User: How does a binder cover a helical surface where charged and greasy side chains lie side by side, without burying a charge that has no partner? The target is a Myxococcota toxin of the RelE/ParE family, from a type II toxin-antitoxin system, and the binder is a nanobody.

Target: MKKPLRVDAEAEDEIARAIDRYEHEREGLGAEFWDELKTAMRTLEAPGPECGPVIGLPRELGVRRKLLIRFPYAIVFVEGDTFVRVISVMHGHRRPAYWNRRL

Starting nanobody: EVQLVESGGGLVQAGGSLRLSCAASGSISGAIISGWYRQAPGKQRVVVASIRKNGVTNYSNSVKGRFTISRDNAKNTVYLQMNSLKPEDTAVYYCWLYYANLSAYWGQGTQVTVSS

Predicted starting complex, target first:
């Protein structure tokens, strides 16, 4: 069953900053990042087992991640009863210390 | 569904100014980033200016110091003030908005022509 996404304000800013960063690197690259991000985020409406836990956090917190393929970013999320909360879209995928306090 | 309509383009002499407007048919307050692309004949589309939901702006080097992007959430409009225009600024200008809910919108574009 699909659940709507709720994107935290800090994650929204991380997405916007990534788009800006990639467009500055190469024109059109931000749009490519957005297209992949959009596809990945749609899968989180019904997250599958490929979305493993975040390494270094207790598993009982329920924090999982979805890795992008072409871009070194991870979508960090928690699946709730009625919605999926996106708490970060972070560069890298193993030790996301800076968003840890936002749980 | 949001529709975007650009206006304010036209023919202007080098050194002149134009102000582009991008009027949205719905709320823009939730857009995480908005901005303007331009596309000159025979060239690929490039971002010239962007503004994030928190107000942070970014400009391409070719327009920095001459163009100013702004957004007015109350009027659901994104603006591009273009000063000190050059013939190289001749292009079709497209506005765009991205929302966190996985939607993105583009306008149909407005022509800017800068004569020498």
């Amino acid at each position: 069953m699909k659940k709507p996404l709720r994107v935290d304000a800090e994650a929204e800013d991380e997405i916007a900053r990534a788009i800006d960063r990639y467009e500055h690197e190469r024109e059109g690259l931000g749009a490519e990042f957005w297209d992949e991000l959009k596809t990945a985020m749609r899968t989180l409406e019904a997250p599958g087992p490929e979305c493993g836990p975040v390494i270094g956090l207790p598993r009982e917190l329920g924090v999982r991640r979805k890795l992008l393929i072409r871009f070194p970013y991870a979508i960090v999320f928690v699946e709730g009863d009625t919605f999926v909360r996106v708490i970060s879209v972070m560069h890298g995928h193993r030790r996301p210390a800076y968003w840890n306090r936002r749980l | 569904e949001v529709q975007l309509v650009e206006s304010g383009g036209g023919l202007v002499q080098a050194g002149g100014s134009l102000r582009l407007s991008c009027a949205a048919s719905g709320s823009i307050s939730g857009a995480i980033i908005s901005g303007w692309y331009r596309q000159a004949p025979g060239k690929q589309r490039v971002v010239v200016a962007s503004i994030r939901k928190n107000g942070v702006t970014n400009y391409s080097n070719s327009v920095k110091g001459r163009f100013t992007i702004s957004r007015d959430n109350a009027k659901n409009t994104v603006y591009l003030q273009m000063n000190s225009l050059k013939p190289e600024d001749t292009a079709v200008y497209y506005c765009w908005l991205y929302y966190a809910n996985l939607s993105a919108y583009w306008g149909q574009g407005t022509q800017v022509t800068v004569s020498s």

Expert: Each trial mutates the nanobody and compares it with the baseline, the best design so far, which carries forward until replaced. Every structure and outcome here is a computer prediction, not a measurement. Numbering is sequential along each chain, not by an antibody scheme, and residues are the nanobody's unless marked as the target's.

User: In which direction do p.Ile33Asp and p.Leu102Gln push predicted binding?

Expert: Sharply downward. Ile33 in CDR1 rests on target Ile19, while Leu102 in CDR3 lies against target Lys38, Met41 and Arg42. The variant has no reliable pose, plausibly because polar groups replace greasy contacts.

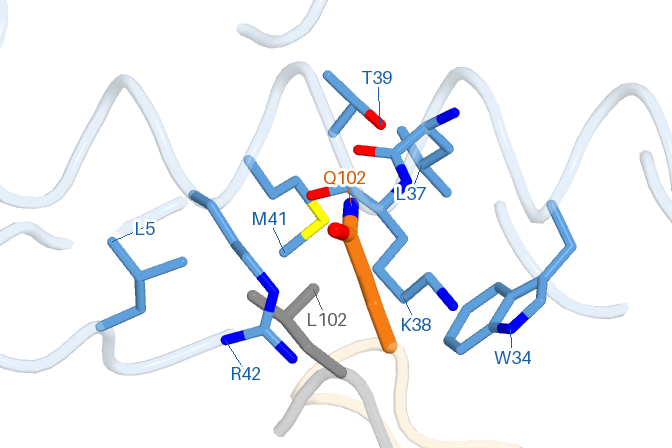
The p.Leu102Gln mutation overlaid on the baseline pose near target Lys38, Met41 and Arg42, with the old side chain gray, the new orange and target residues blue. Dashes in these pictures mark polar contacts in a single prediction; the text follows the consensus of the predictions, so the two can differ.

User: True or false: p.Asn101Asp would favor binding.

Expert: False; predicted binding is about the same. Neither residue at this CDR3 position holds a steady target contact, though Ala100 loses touch with target Val7.

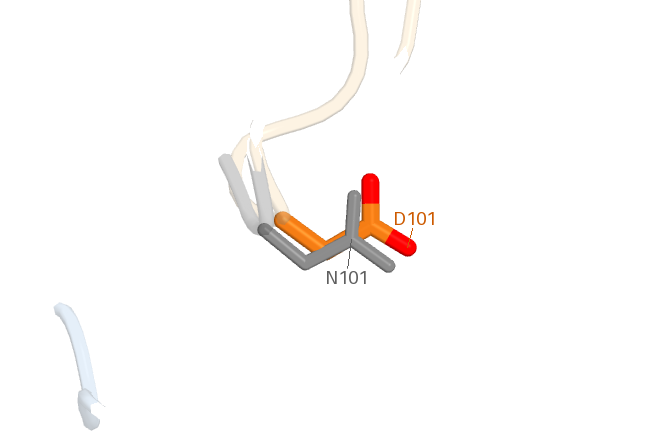
The p.Asn101Asp mutation, with no target residue close enough to draw.

User: Does binding get worse or better with p.Asn58Leu, p.Tyr98Trp and p.Leu102Ile?

Expert: Much worse, the model predicts. Asn58 in CDR2 only grazes target Asp20, but Tyr98 in CDR3 sits against target Ile19 and Trp34. With Leu102 also reshaped, no dependable pose emerges, and the culprit is unclear.

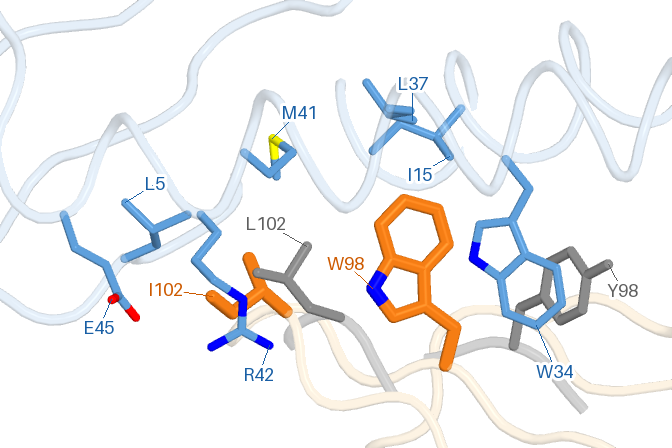
The p.Leu102Ile and p.Tyr98Trp mutations, with target Ile15, Trp34, Leu37 and Met41.

User: Which way do p.Arg52Lys and p.Tyr98Lys move it?

Expert: Far downward in the prediction, with no convincing pose. Arg52 in CDR2 forms salt bridges with target Asp13 and Asp20. Lysine keeps the charge but lacks arginine's broad hydrogen-bonding head, and at 98 it brings charge to a hydrophobic contact. Either could hurt.

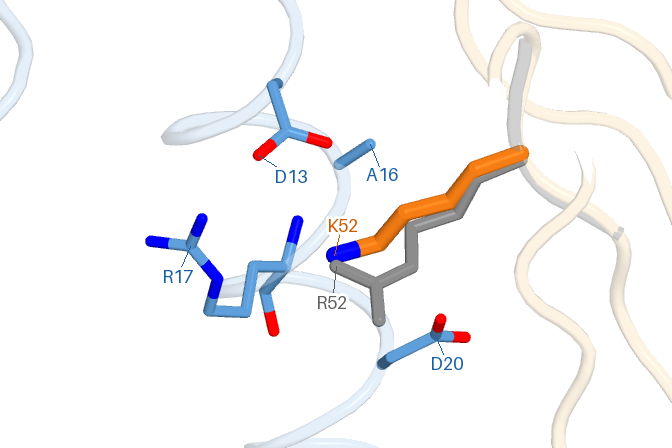
The p.Arg52Lys mutation overlaid on the baseline pose, with target Asp13, Ala16, Arg17 and Asp20.

User: True or false: p.Tyr98Leu with p.Ala100Val would favor binding.

Expert: False; they are predicted to disfavor it strongly, leaving the pose uncertain. Leucine removes the ring beside target Trp34, and valine adds bulk where Ala100 meets target Val7 and Glu12. Hydrophobicity alone seems insufficient.

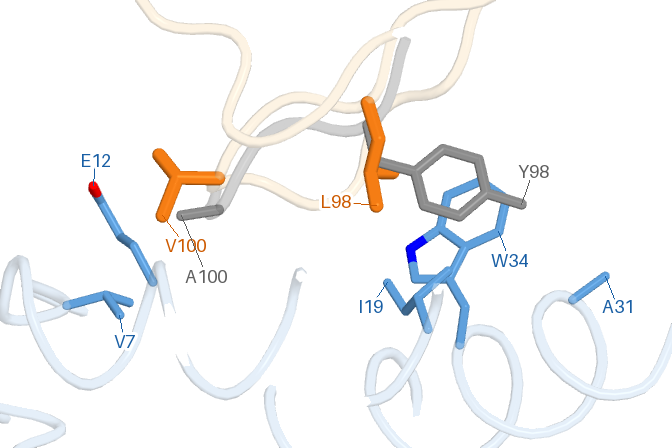
The p.Ala100Val and p.Tyr98Leu mutations, with target Val7, Glu12, Ile19 and Trp34.

User: Is binding worse or better with p.Ala104Gly?

Expert: Worse, most likely, and the model cannot place the variant reliably. Ala104 only brushes target Trp34, so contacts explain little. Glycine may loosen CDR3.

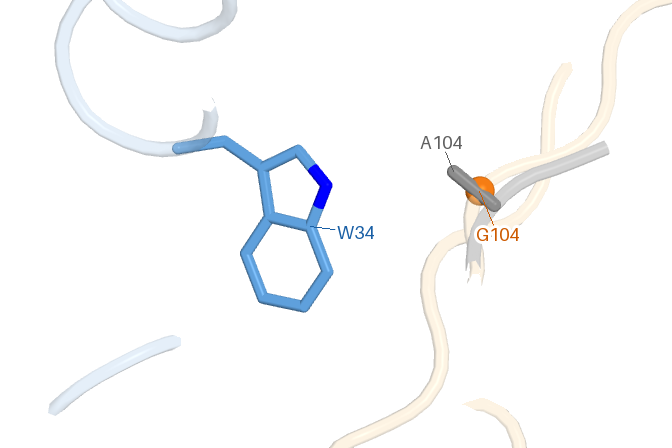
The p.Ala104Gly mutation beside target Trp34.

User: In which direction does p.Leu102Trp push binding?

Expert: Strongly upward, by prediction, making this the new baseline. Tryptophan keeps leucine's contacts with target Lys38 and Met41 and adds target Trp34 and Leu37. It leaves target Arg42, and the backbone hydrogen bond shifts from there to target Lys38. The broad indole ring probably covers this hydrophobic patch more fully. Elsewhere, Ile32 and Ile33 now reach target Ala16, and framework Arg45 replaces Val46 against target Glu27.

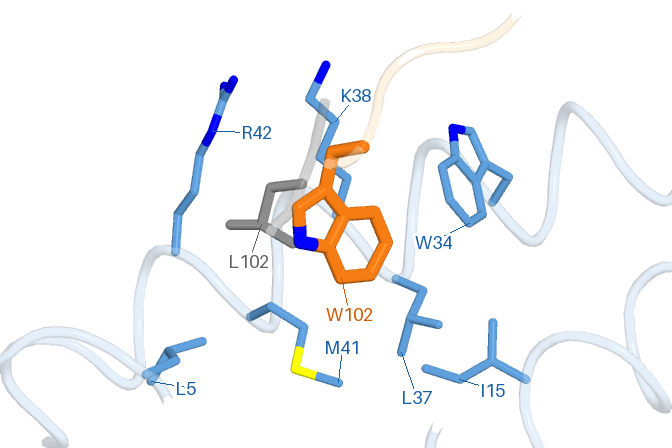
The p.Leu102Trp mutation, with target Trp34, Leu37, Lys38, Met41 and Arg42.

User: True or false: relative to that baseline, p.Asn58Ser would favor binding.

Expert: False; it is expected to disfavor binding. Asn58 now hydrogen-bonds to target Asp20 and leans on both that residue and target His24. Serine keeps only a hydrogen bond to the histidine, while Ser50 loses its own bond there. Serine seems too short to reach the aspartate.

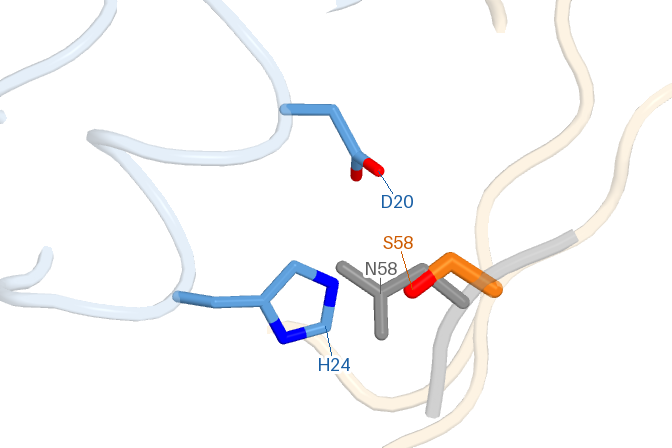
The p.Asn58Ser mutation, with target Asp20 and His24.

User: Do p.Ile32Lys and p.Asn58Glu make binding worse or better?

Expert: Far worse, most likely, with no trustworthy pose. Ile32 in CDR1 nestles against target Glu12, Ile15 and Ala16, where lysine could be partly buried. Glutamate at 58 would face the like charge of target Asp20. Both are plausible causes.

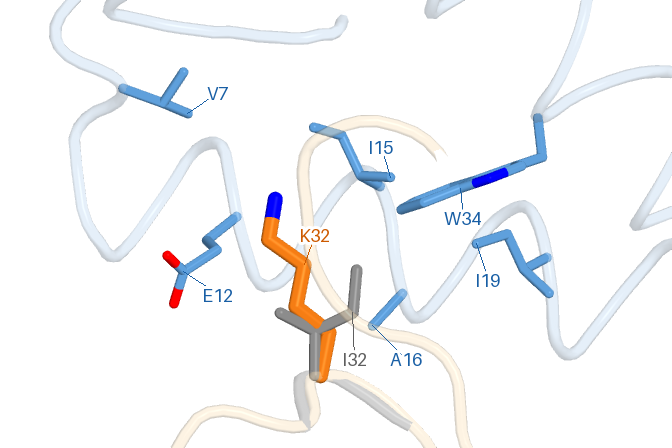
The p.Ile32Lys mutation overlaid on the baseline pose, with target Glu12, Ile15 and Ala16.

User: Where do p.Ser50Tyr and p.Tyr59Arg send binding?

Expert: Steeply downward in the model, which finds no clear pose. In CDR2, Ser50 hydrogen-bonds to target Asp20 and His24, whereas Tyr59 hardly meets the histidine. A large ring may not fit the serine's space, but that mutation is not tested alone.

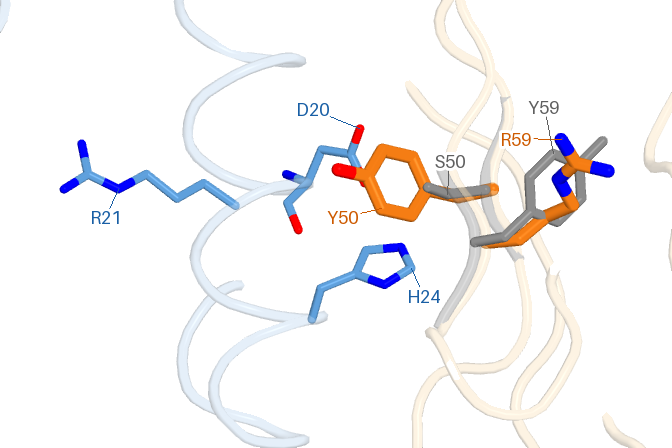
The p.Ser50Tyr and p.Tyr59Arg mutations overlaid on the baseline pose, with target Asp20, Arg21 and His24.

User: True or false: p.Ser103Val would favor binding.

Expert: False; predicted binding falls. Serine and valine alike only skim target Trp34 from CDR3, so the contacts do not explain the loss.

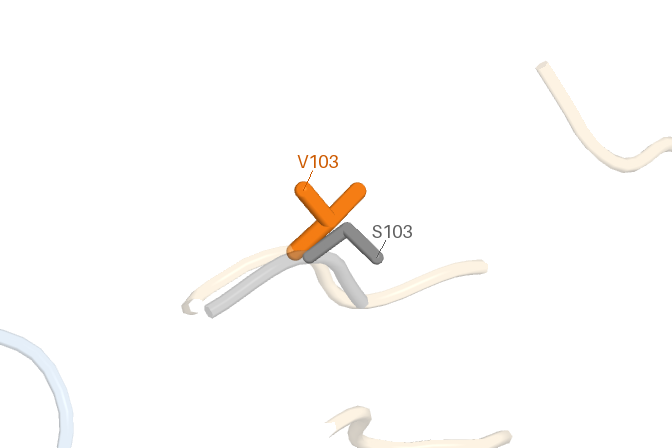
The p.Ser103Val mutation, with no target residue close enough to draw.

User: Is binding worse or better with p.Ile33Leu and p.Ala100Lys?

Expert: Better, most likely, and both enter the baseline. Ala100 scarcely reaches target Glu12, but lysine lies along it and forms a salt bridge. Leu33 keeps isoleucine's contacts with target Ile19 and Asp20 while giving up target Ala16, and framework Tyr37 gains contact with target Glu27. The charge pair is an appealing explanation, though neither mutation is isolated.

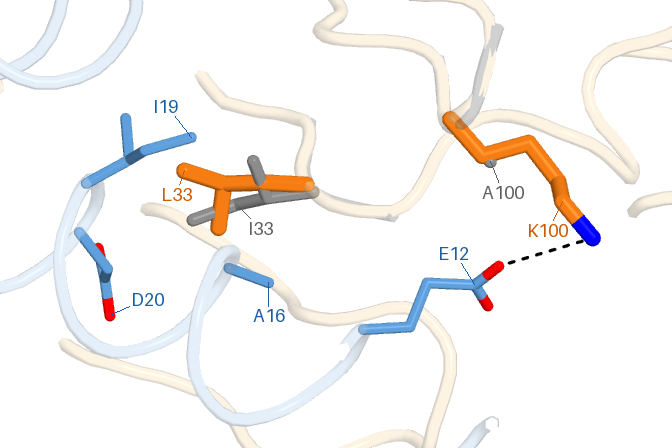
The p.Ile33Leu and p.Ala100Lys mutations, with target Glu12, Ala16, Ile19 and Asp20.

User: In which direction do p.Ile32Thr, p.Tyr98Trp and p.Tyr99Trp push binding?

Expert: Far downward, computationally, with the pose unresolved. Threonine makes Ile32's contact smaller and more polar. Tryptophan may crowd the space Tyr98 fills among target Ile19, Ala31 and Trp34. Tyr99 has only a glancing contact with target Trp34.

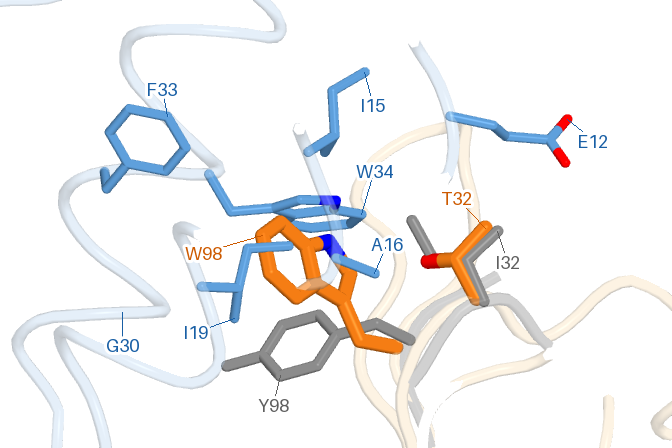
The p.Tyr98Trp and p.Ile32Thr mutations overlaid on the baseline pose, with target Ile15, Ala16, Ile19 and Trp34.

User: True or false: p.Gly30Ser would favor binding.

Expert: False; predicted binding barely moves, so the baseline stays. This CDR1 position has no lasting target contact with either residue, although Arg45 loses a salt bridge to target Glu27.

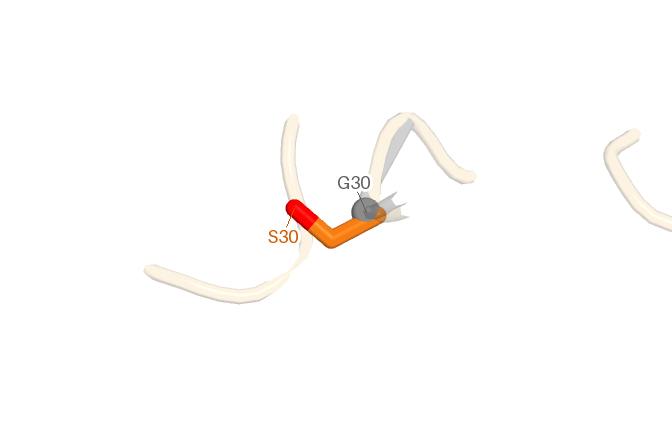
The p.Gly30Ser mutation, with no target residue close enough to draw.

User: Does binding get worse or better with p.Tyr98Gln and p.Ala104Trp?

Expert: Much worse, most likely, and no firm pose remains. Glutamine removes the aromatic face against target Ile19 and Trp34, while tryptophan adds great bulk at the interface's edge. Their effects cannot be separated.

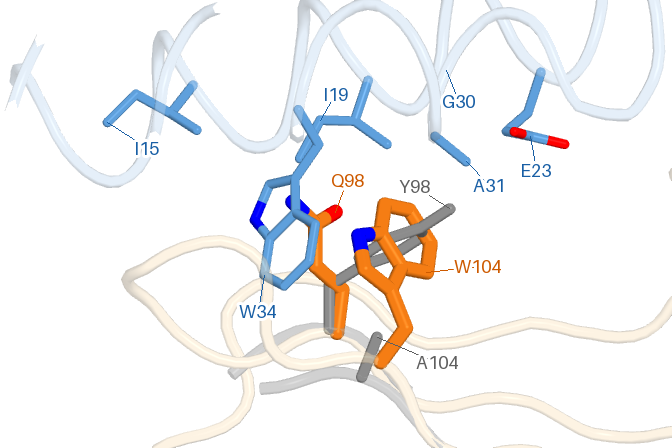
The p.Tyr98Gln and p.Ala104Trp mutations overlaid on the baseline pose, with target Ile19, Glu23, Ala31 and Trp34.

User: Which way do p.Arg52Trp, p.Lys53Asp and p.Lys100Arg move binding?

Expert: Sharply downward, with no credible pose predicted. Tryptophan cannot replace Arg52's salt bridge to target Asp13. Aspartate at 53 puts negative charge near target Glu12, which Lys53 only grazes and Lys100 pairs with. Arginine preserves the charge at 100, so the CDR2 mutations are likelier suspects.

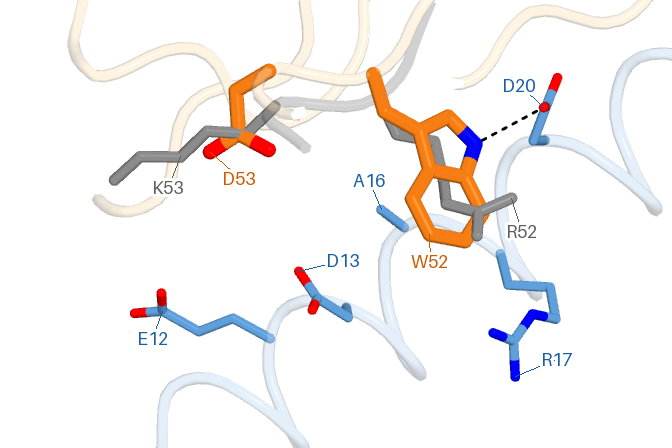
The p.Arg52Trp and p.Lys53Asp mutations, with target Glu12, Asp13, Ala16 and Arg17.

User: True or false: p.Asn58Arg with p.Tyr98Phe would favor binding.

Expert: False; predicted binding is essentially unchanged, and neither is kept. Arg58 turns the hydrogen bond with target Asp20 into a salt bridge but approaches the like charge of target Arg21. Phenylalanine retains tyrosine's packing on target Ile19, Ala31 and Trp34, while Tyr37 loses target Glu27. Gains and losses may cancel.

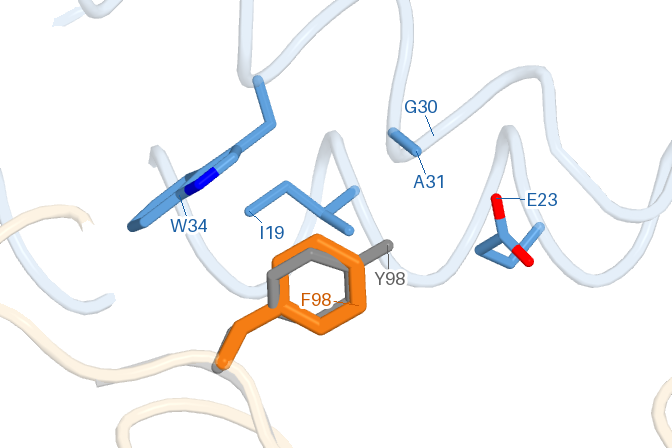
The p.Tyr98Phe mutation, with target Ile19, Glu23, Ala31 and Trp34.

User: Is binding worse or better with p.Gly30Ser, p.Ala31Val and p.Asn58Arg?

Expert: Better, most likely, and all three join the baseline. Arg58 again forms a salt bridge with target Asp20 and packs against target His24. Tyr98 gains a hydrogen bond to target Glu23, which phenylalanine could not make. Positions 30 and 31 have no steady target contact before or after, and p.Gly30Ser alone is neutral. That suggests Arg58 helps, but an indirect effect of Val31 remains possible.

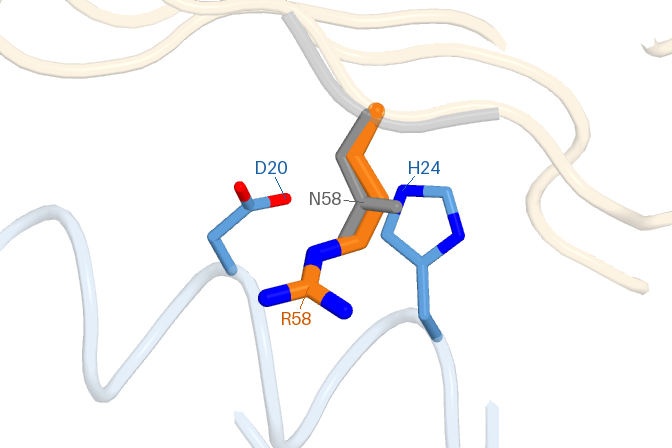
The p.Asn58Arg mutation, with target Asp20 and His24.

User: In which direction do p.Arg52Thr and p.Tyr99Phe push binding?

Expert: Far downward, the model predicts. Arg52 pairs with target Asp13 and lies across target Ala16 and Arg17, despite the latter's like charge. Threonine hardly reaches the aspartate or alanine, although Val56 gains contact with target Arg17. Position 99 only brushes target Trp34 either way, so losing arginine is the likelier cause.

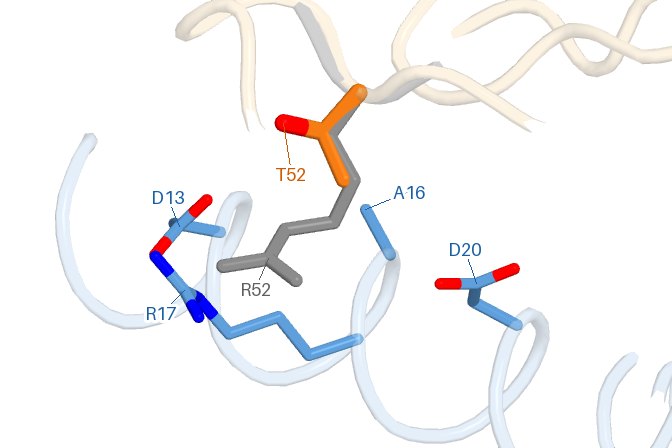
The p.Arg52Thr mutation, with target Asp13, Ala16, Arg17 and Asp20.

User: Which design is best overall?

Expert: The one carrying p.Gly30Ser, p.Ala31Val, p.Ile33Leu, p.Asn58Arg, p.Ala100Lys and p.Leu102Trp. Its predicted binding is far better than the starting nanobody's, and its interface is modelled with confidence.

Final nanobody: EVQLVESGGGLVQAGGSLRLSCAASGSISSVILSGWYRQAPGKQRVVVASIRKNGVTRYSNSVKGRFTISRDNAKNTVYLQMNSLKPEDTAVYYCWLYYKNWSAYWGQGTQVTVSS

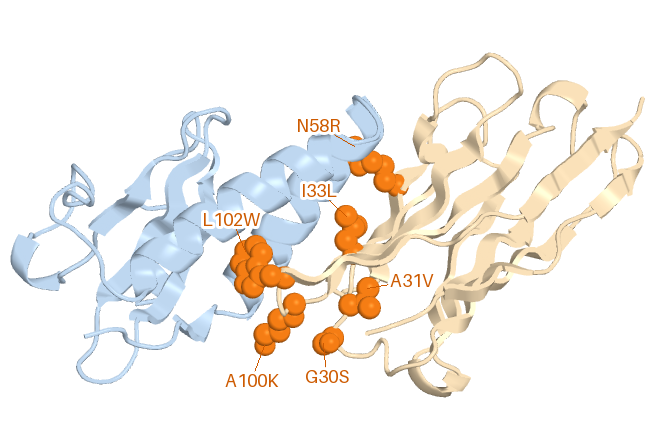
The whole final complex, with the target pale blue, the nanobody pale orange and side chains that differ from the start as orange spheres.

User: What does this target want from a binder?

Expert: The predictions favor hydrophobic packing bordered by positive charge. The clearest gain from one mutation is tryptophan at 102, spread over target Trp34, Leu37, Lys38 and Met41. Position 98 suits tyrosine, whose ring meets target Ile19 and Trp34 and whose hydroxyl can reach target Glu23, though phenylalanine appears tolerable. Aliphatic side chains at 32 and 33 cover the helix around target Ala16 and Ile19.

The target's acidic residues call for basic partners: Lys53 and Lys100 for target Glu12, Arg52 for target Asp13, Arg58 for target Asp20, and Arg45 for target Glu27. Small polar residues complete the network, with Ser50 hydrogen-bonding to target Asp20 and His24, and Asn54 to target Asp13.

The predictions argue against replacing Arg52, putting polar groups at 32, 33 or 102, placing acids opposite the target's acids, enlarging Ser50, or straying from a tyrosine-sized ring at 98. Those warnings come from combined mutations, so individual blame is uncertain. Serine at 58, valine at 103 and glycine at 104 each lower predicted binding alone, and the latter two show that even positions with little target contact can matter.